Client: Which surface of the target does the binder cover?

Consultant: The target is a co-chaperone DjlA N-terminal domain-containing protein from Hyphomicrobiales, possibly just one domain of it. The site takes in its greasy N-terminal helix, a loop rich in isoleucine with acidic residues nearby, and a patch toward the C-terminus. All structures and binding effects here are computed, not measured in a laboratory.

Client: The target sequence is: MFQQLKTFLNNLTGHDDAPHFKDTDPRLAAAALLVHTISIDGIIAEEEKVKLQGVLKRKYQLSDEDTSELIDEANAADKEAVDLYSFTSILKRNLDEEERLDILAMIWDLVYADGVVHEFEDNLVWRIAELLGISTRDRMIMKKRAEKLSR

The starting design, a 92-residue minibinder, is: SKKALIAWLNKLKRVRDTLIKEYLKWKAIGMIVLAILQKKIDNTDDDDEKAKLKDQYAQGKVLLGDMGEEFIRFYNRLEFKIMMTEQAIANQ

Backbone model:
């Protein structure tokens, strides 16, 4: 959103626009997947952005500045991505099963930020879990746990 | 269900509020940068440097206009979705 203006203004102020994270970094792939899951028309609500920052900061032990850069780069990567397959392929290649379950848990926490899951968000999360190779049983357990915590 | 529609409505409204906030932020930043560029243009004696600054000013002005058009398109789409969701709730 407003990317061409943001890029122009950042270049004029002398900010370095070199990527801070490698395009194969699993932290970038996870952040991009989370951004894709919670955005509407490429827009993330402020409350969900604050929660996303908290989740990524705790998971990856990042500074506030590095977390903000990770989210900005994830937004750019999500706009360039063709489909979910590229993000989930990076995660499957670089993370073990338990680490992938942690990613799915973070997605569920963000989707349940307001305590209710919209039908298309539920379908999207189910598709992501399938692409990550997470069993149907583990998906059901994690969905039920996320619903309980949102009470 | 009505509860699901209300939750969806609230999410749409939060997205709209975020859109307005981002628009106003970047419009303000853009106008400040254009003002600084204008001051630099006024205080620059070298013709080649002045022309470069004028080109940057013209680009910034075009991009501010493009952002305004982008904002209006997203805002209108969100307002339509909000209105339709409110109507669906009222029909429950």
């Amino acid at each position: 959103m407003f990317q061409q203006l943001k890029t122009f203004l950042n270049n004029l102020t002398g900010h370095d626009d070199a990527p801070h994270f490698k395009d194969t970094d699993p932290r970038l792939a996870a952040a991009a997947l989370l951004v894709h899951t919670i955005s509407i028309d490429g827009i993330i609500a402020e409350e969900e952005k604050v929660k996303l920052q908290g989740v990524l900061k705790r998971k990856y032990q990042l500074s506030d500045e590095d977390t903000s850069e990770l989210i900005d780069e994830a937004n750019a990567a999500d706009k360039e991505a063709v489909d979910l397959y590229s993000f989930t392929s990076i995660l499957k290649r670089n993370l073990d099963e338990e680490e992938r379950l942690d990613i799915l848990a973070m997605i569920w926490d963000l989707v349940y930020a307001d305590g209710v899951v919209h039908e298309f968000e539920d379908n999207l999360v189910w598709r992501i879990a399938e692409l990550l190779g997470i069993s149907t049983r583990d998906r059901m357990i994690m969905k039920k746990r996320a619903e309980k915590l949102s009470r | 269900s009505k509860k699901a529609l209300i939750a969806w409505l609230n999410k749409l409204k939060r997205v709209r509020d975020t859109l307005i906030k981002e628009y106003l932020k970047w419009k303000a930043i853009g106008m400040i940068v254009l003002a600084i560029l204008q001051k630099k243009i006024d205080n620059t004696d070298d013709d080649d440097e002045k022309a470069k600054l004028k080109d940057q000013y013209a680009q910034g002005k075009v991009l501010l206009g493009d952002m305004g058009e982008e904002f209006i398109r997203f805002y209108n789409r969100l307002e339509f979705k909000i209105m339709m969701t409110e109507q669906a709730i009222a029909n429950q």

What happens with Ala4Ser/Trp26Asp in the binder's first helix?

Consultant: The design ranks higher and becomes the working design. The start has no reliable predicted placement, whereas this one settles on the target. Asp26 lies against target Phe2 and forms a salt bridge with Lys6, while Ser4 grazes target Val116, Val117 and His118. The new charge pair may help position the helix, but the substitutions arrive together, so neither can take the credit.

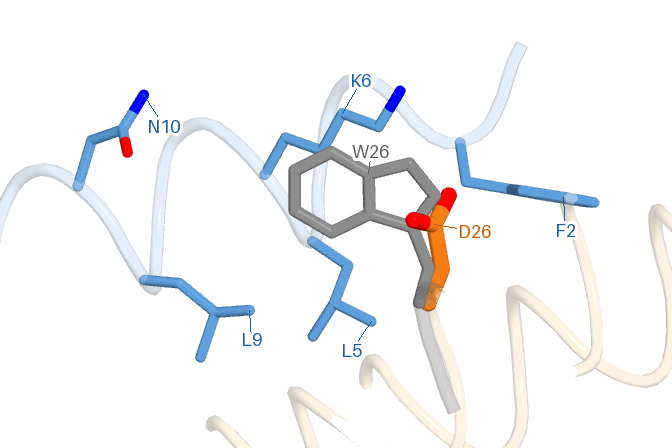
Trp26Asp near target Phe2, Leu5 and Lys6, with the old side chain gray, the new one orange and target residues blue. These views use one predicted model apiece and draw its polar contacts as dashes; the text goes by what most predictions agree on, which may be fewer bonds.

Client: What about Arg14Phe, on the same helix?

Consultant: Computed binding goes down sharply. Arg14 forms a salt bridge with target Glu47, and with phenylalanine the binder has no dependable position. The cause could be the lost charge, a bulky hydrophobic group beside an acidic patch, or both.

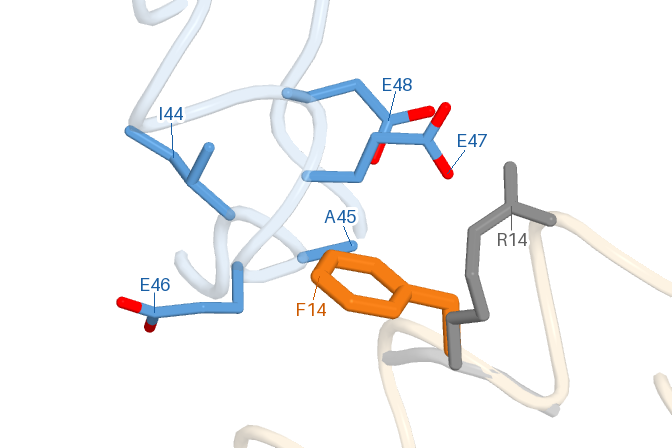
Arg14Phe, overlaid on the earlier pose, near target Glu46, Glu47 and Glu48.

Client: And Arg14Tyr/Leu78Met?

Consultant: This design is far less likely to bind, by the model. Tyrosine also gives up the pairing with target Glu47, and no convincing complex emerges. Leu78, on the second helix, only brushes target Ile40 and Asp41, so I suspect position 14, where phenylalanine alone is enough to do the damage.

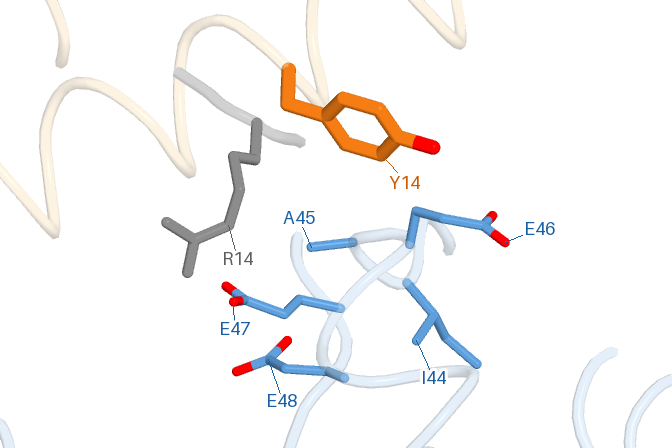
Arg14Tyr beside target Ala45, Glu46 and Glu47.

Client: How does Leu19Tyr/Leu63Lys/Lys81Phe fare?

Consultant: It ranks far lower. In the working design, Leu19 rests on target Ile43, Leu63 sits against target Gln4, Leu5 and Phe8, and Lys81 pairs with target Asp41. The substitutions enlarge one hydrophobic contact, put a charge into another and remove a salt bridge. Any of these could explain why the binder no longer docks reliably.

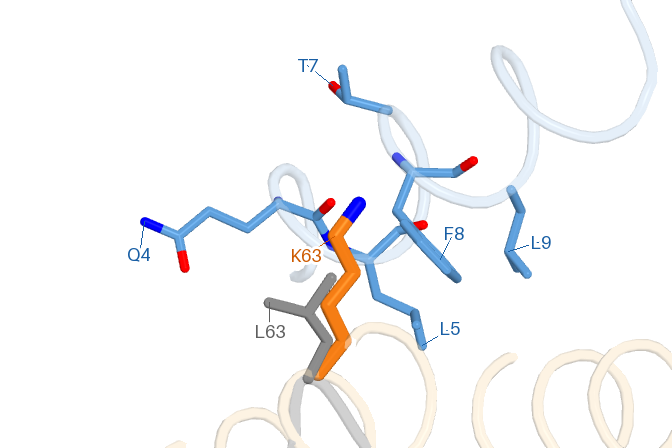
Leu63Lys, overlaid on the earlier pose, near target Gln4, Leu5 and Phe8.

Client: What does Arg14Val/Thr18Asn/Tyr23Phe do?

Consultant: The modelled interface deteriorates badly, leaving no trustworthy placement. Besides Arg14's salt bridge, this disturbs Thr18, which touches target Ile43 and hydrogen-bonds to the backbone of Glu46. Threonine offers a methyl and a hydroxyl for those two jobs, and asparagine may fit them less well. Tyr23, against target Phe2, loses only its hydroxyl. The effects cannot be separated.

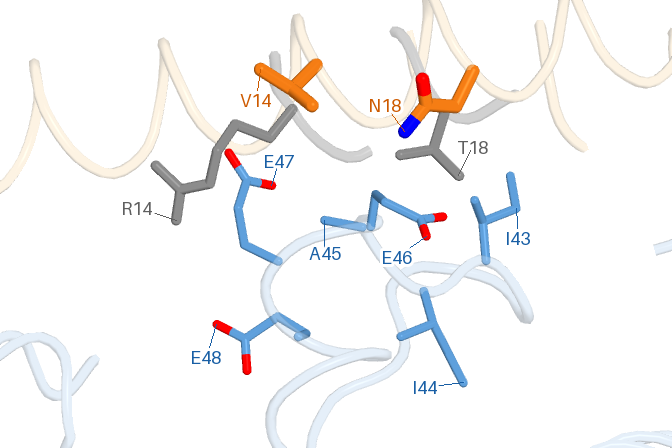
Thr18Asn and Arg14Val along target Ile43 to Glu48.

Client: How about Asp26Ala/Arg77Lys?

Consultant: Computed binding falls steeply, and the binder's position becomes uncertain. Alanine cannot keep Asp26's salt bridge with target Lys6. On the second helix, Arg77 pairs with target Asp41; lysine retains the charge but has less reach and fewer hydrogen-bond donors. Either change could be responsible.

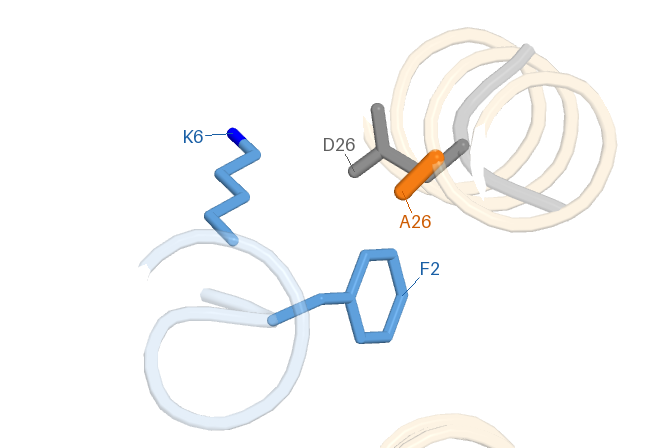
Asp26Ala, overlaid on the earlier pose, with target Phe2 and Lys6.

Client: And Leu12Phe/Asp26Ala?

Consultant: This too ranks far lower, with no settled complex. Binder Leu12 lies on target Ile40, where a rigid ring might crowd the loop. The two designs containing Asp26Ala both fare poorly, which suggests that the aspartate matters, although it is never changed alone.

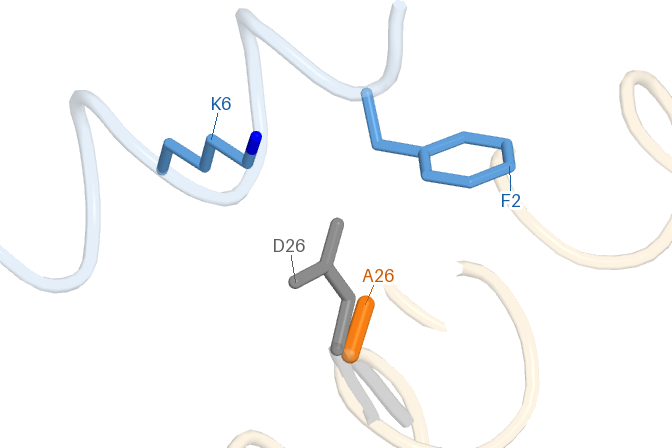
Asp26Ala from the Leu12Phe/Asp26Ala design, overlaid on the earlier pose beside target Phe2 and Lys6.

Client: What comes of Glu22Met/Glu70Arg?

Consultant: The model makes it much less likely to bind. Glu22 has a salt bridge with target Lys49, and Glu70, on the second helix, leans on target Phe2. Replacing both makes the binder considerably more positive, which may suit the target's lysine-bearing surfaces poorly. With no credible placement to inspect, that remains a guess.

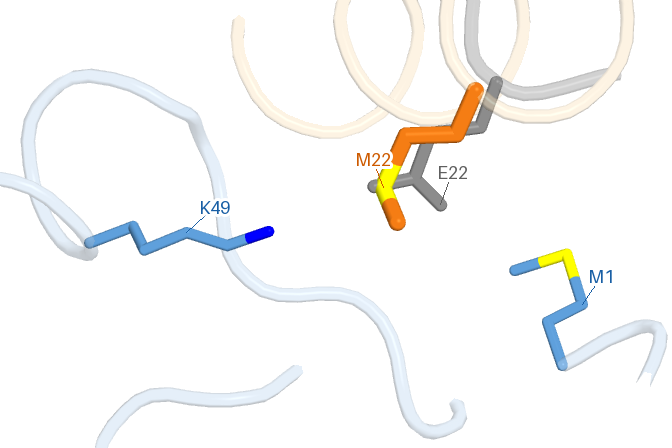
Glu22Met, overlaid on the earlier pose, near target Met1 and Lys49.

Client: What about Ser4Met/Gln56Asn/Arg77Tyr?

Consultant: Computed binding drops a long way, and the docking becomes unreliable. Tyrosine cannot reproduce Arg77's salt bridge with target Asp41. Asparagine shortens a second-helix side chain that reaches target Leu12, and methionine adds bulk where Ser4 skims the Val116 patch. The lost charge pair is a plausible cause, but it is not isolated.

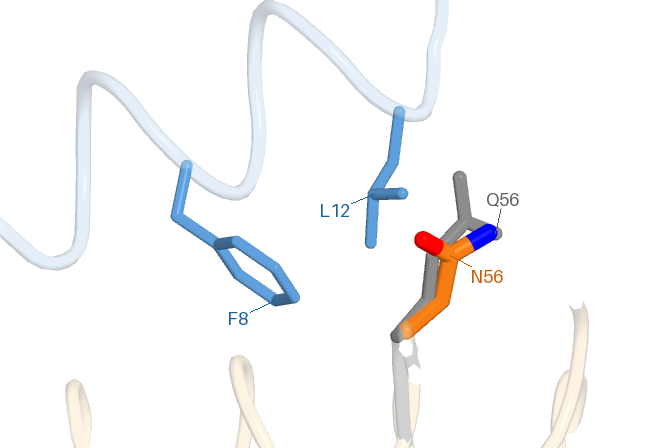
Gln56Asn, overlaid on the earlier pose, beside target Phe8 and Leu12.

Client: And Arg14Met/Leu63Asp?

Consultant: The modelled interface deteriorates severely and has no consistent arrangement. Methionine cannot pair with target Glu47, and aspartate puts a charge where Leu63 covers target Leu5 and Phe8. Designs with either charge at position 63 fare badly, consistent with a need for hydrophobic packing there, though both carry other substitutions.

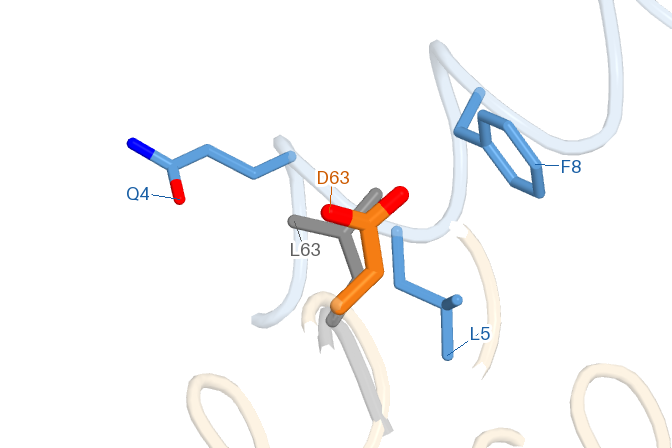
Leu63Asp, overlaid on the earlier pose, facing target Gln4, Leu5 and Phe8.

Client: What happens one position along, with Leu64Glu?

Consultant: Computed binding goes up, and this becomes the working design. Leu64 has only a glancing contact with target Leu5, and Glu64 has no persistent contact at all, so the benefit is probably indirect. Binder Ile29 now meets target Leu5, Glu70 hydrogen-bonds to target Gln4, and Arg14 lies closer against target Glu47. Binder Met67 leaves target Leu5, and Glu22 loses its salt bridge with Lys49, so that pair appears dispensable.

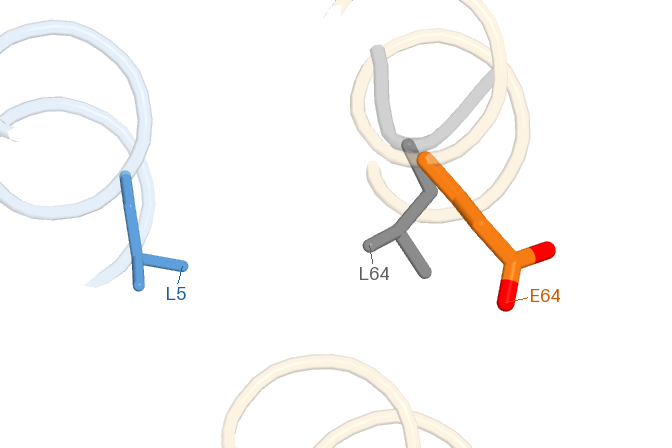
Leu64Glu near target Leu5.

Client: How does Val15Tyr/Leu19Met/Arg77Asn do?

Consultant: It ranks far lower. Val15 nestles among target Ile40, Ile43 and Ala45. Tyrosine keeps those contacts, extends to Ser39 and Ile44, and hydrogen-bonds to the backbone of Ile38, while Met19 stays on Ile43. But Asn77 hardly reaches target Asp41, and binder Lys11 loses its salt bridge with Glu48. Arg14 and Ile29 also lose their new packing. The ring may displace the helix, and its extra contacts apparently do not offset the losses.

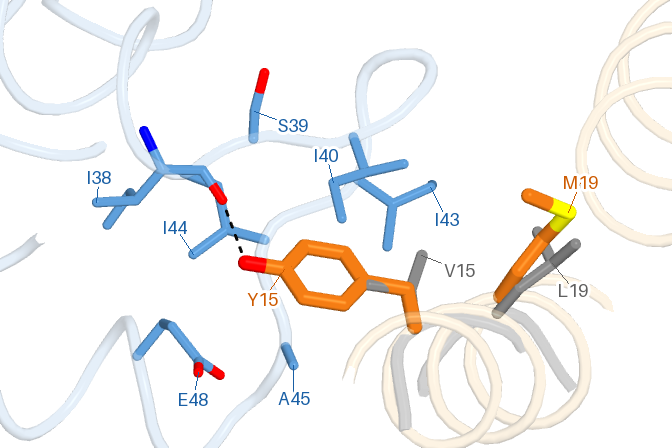
Val15Tyr and Leu19Met against target Ile38, Ile40, Ile43 and Ala45.

Client: What about Trp8Phe, in the first helix?

Consultant: Computed binding stays about level, and the working design keeps tryptophan. Trp8 spans target Ile40, His118 and Glu121, while phenylalanine retains only His118. The smaller ring seems sufficient here.

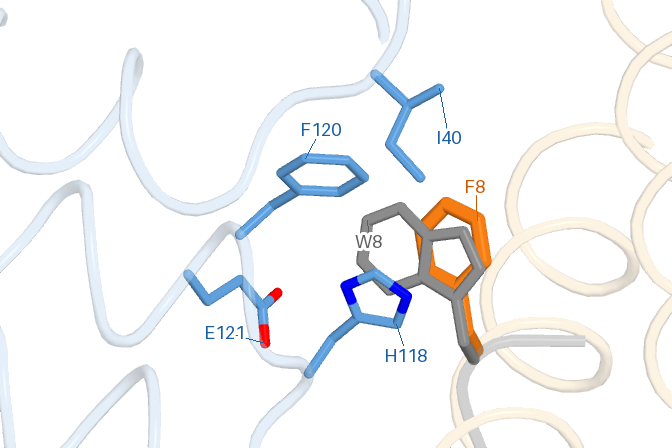
Trp8Phe among target Ile40, His118, Phe120 and Glu121.

Client: And Met31Gln/Phe74Leu/Leu78Ile?

Consultant: The modelled interface improves, and all three substitutions enter the working design. On the second helix, Phe74 only skirts target Asp41 and Ile43, whereas Leu74 sits properly against Ile43. Position 78 stays peripheral, shifting from Ile40 toward Ile43 while still near Asp41. Position 31, on the first helix, has no lasting target contact either way, and Arg14 eases away from target Glu47. Leucine's fit is an appealing explanation, but it is not tested alone.

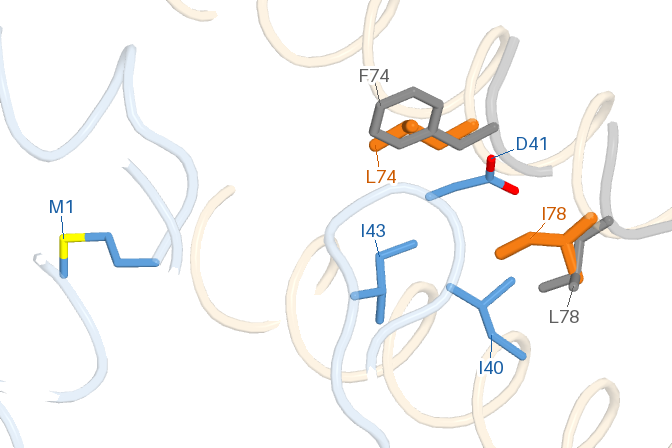
Phe74Leu and Leu78Ile near target Ile40, Asp41 and Ile43.

Client: What does Leu12Lys/Arg14Ala/Glu70His do?

Consultant: The ranking is essentially unchanged, so the working design stands. Lys12 holds target Ile40 more loosely than leucine does, and binder Trp8 loses it. In exchange, His70 keeps target Phe2 and hydrogen-bonds to Gln4, and binder Lys11 gains contact with target Ile38. Arg14 is only lightly touching target Ala45 and Glu47 by this stage, and alanine just brushes Ala45. Arginine is therefore not essential in this setting. The earlier losses may reflect larger hydrophobic replacements, or a design that depended more on the salt bridge.

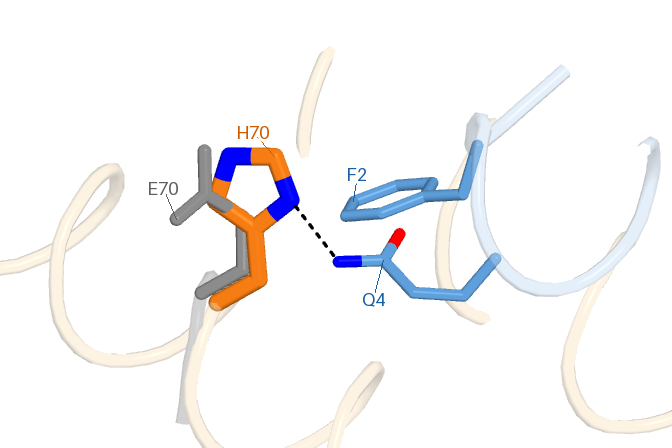
Glu70His beside target Phe2 and Gln4.

Client: How about Gly30Leu/Phe71Val?

Consultant: This design is more likely to bind, by the model, and both substitutions are kept. Gly30, on the first helix, scarcely meets target Leu5; leucine reaches both Leu5 and Phe8, and also favors a helix more than glycine does. On the second helix, Val71 maintains phenylalanine's contact with target Phe2. The gain comes despite binder Ile29 leaving Leu5 and Glu22 approaching the like-charged target Glu46. Filling the space beside the glycine probably helps, though valine may contribute.

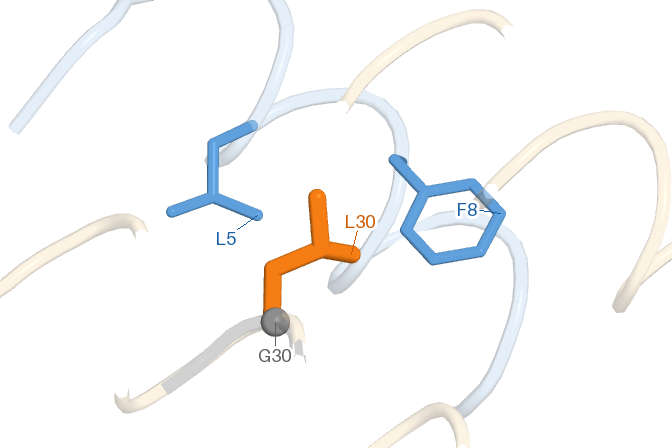
Gly30Leu against target Leu5 and Phe8.

Client: Which design is best overall?

Consultant: That one, which ranks far above the start and has a confidently predicted interface. It carries Ala4Ser/Trp26Asp/Gly30Leu/Met31Gln/Leu64Glu/Phe71Val/Phe74Leu/Leu78Ile.

Its sequence is: SKKSLIAWLNKLKRVRDTLIKEYLKDKAILQIVLAILQKKIDNTDDDDEKAKLKDQYAQGKVLEGDMGEEVIRLYNRIEFKIMMTEQAIANQ

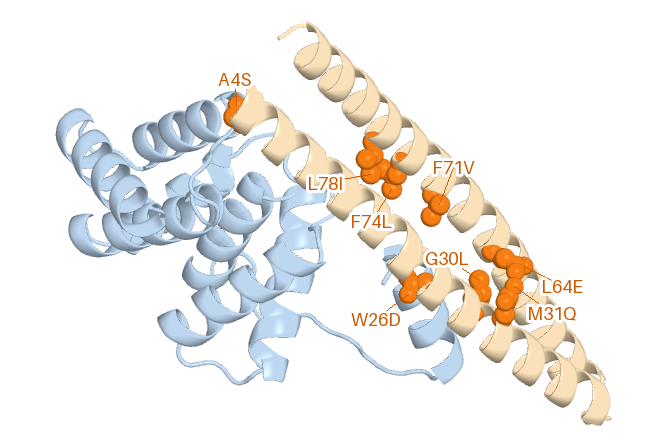
The whole final complex, with the target pale blue, the binder pale orange and side chains that differ from the start as orange spheres.

Client: So what does this target want from a binder?

Consultant: The predictions favor hydrophobic cover on two surfaces. On the target's N-terminal segment, binder Leu30 and Leu63 cover Leu5 and Phe8, while Tyr23, Met67 and Val71 surround Phe2. Asp26 belongs here too, though in the final model it hydrogen-bonds to Phe2's backbone instead of pairing with Lys6. On the Ile40 and Ile43 loop, modest aliphatic side chains suit binder positions 15, 19 and 74, with Thr18 bonding to the backbone of target Glu46. An aromatic ring at position 8 meets target His118.

Around that loop, the predictions favor long positive side chains: Arg77 and Lys81 for target Asp41, Lys11 for Glu48 and Glu121, and, less strictly, Arg14 for Glu47. Peripheral positions 31 and 64 accept polar residues.

The clearest thing to avoid is an aromatic ring at position 14. Charge at 63, tyrosine at 15, and replacing Asp26 or Arg77 also look unfavorable, although those warnings rest on designs with several substitutions at once.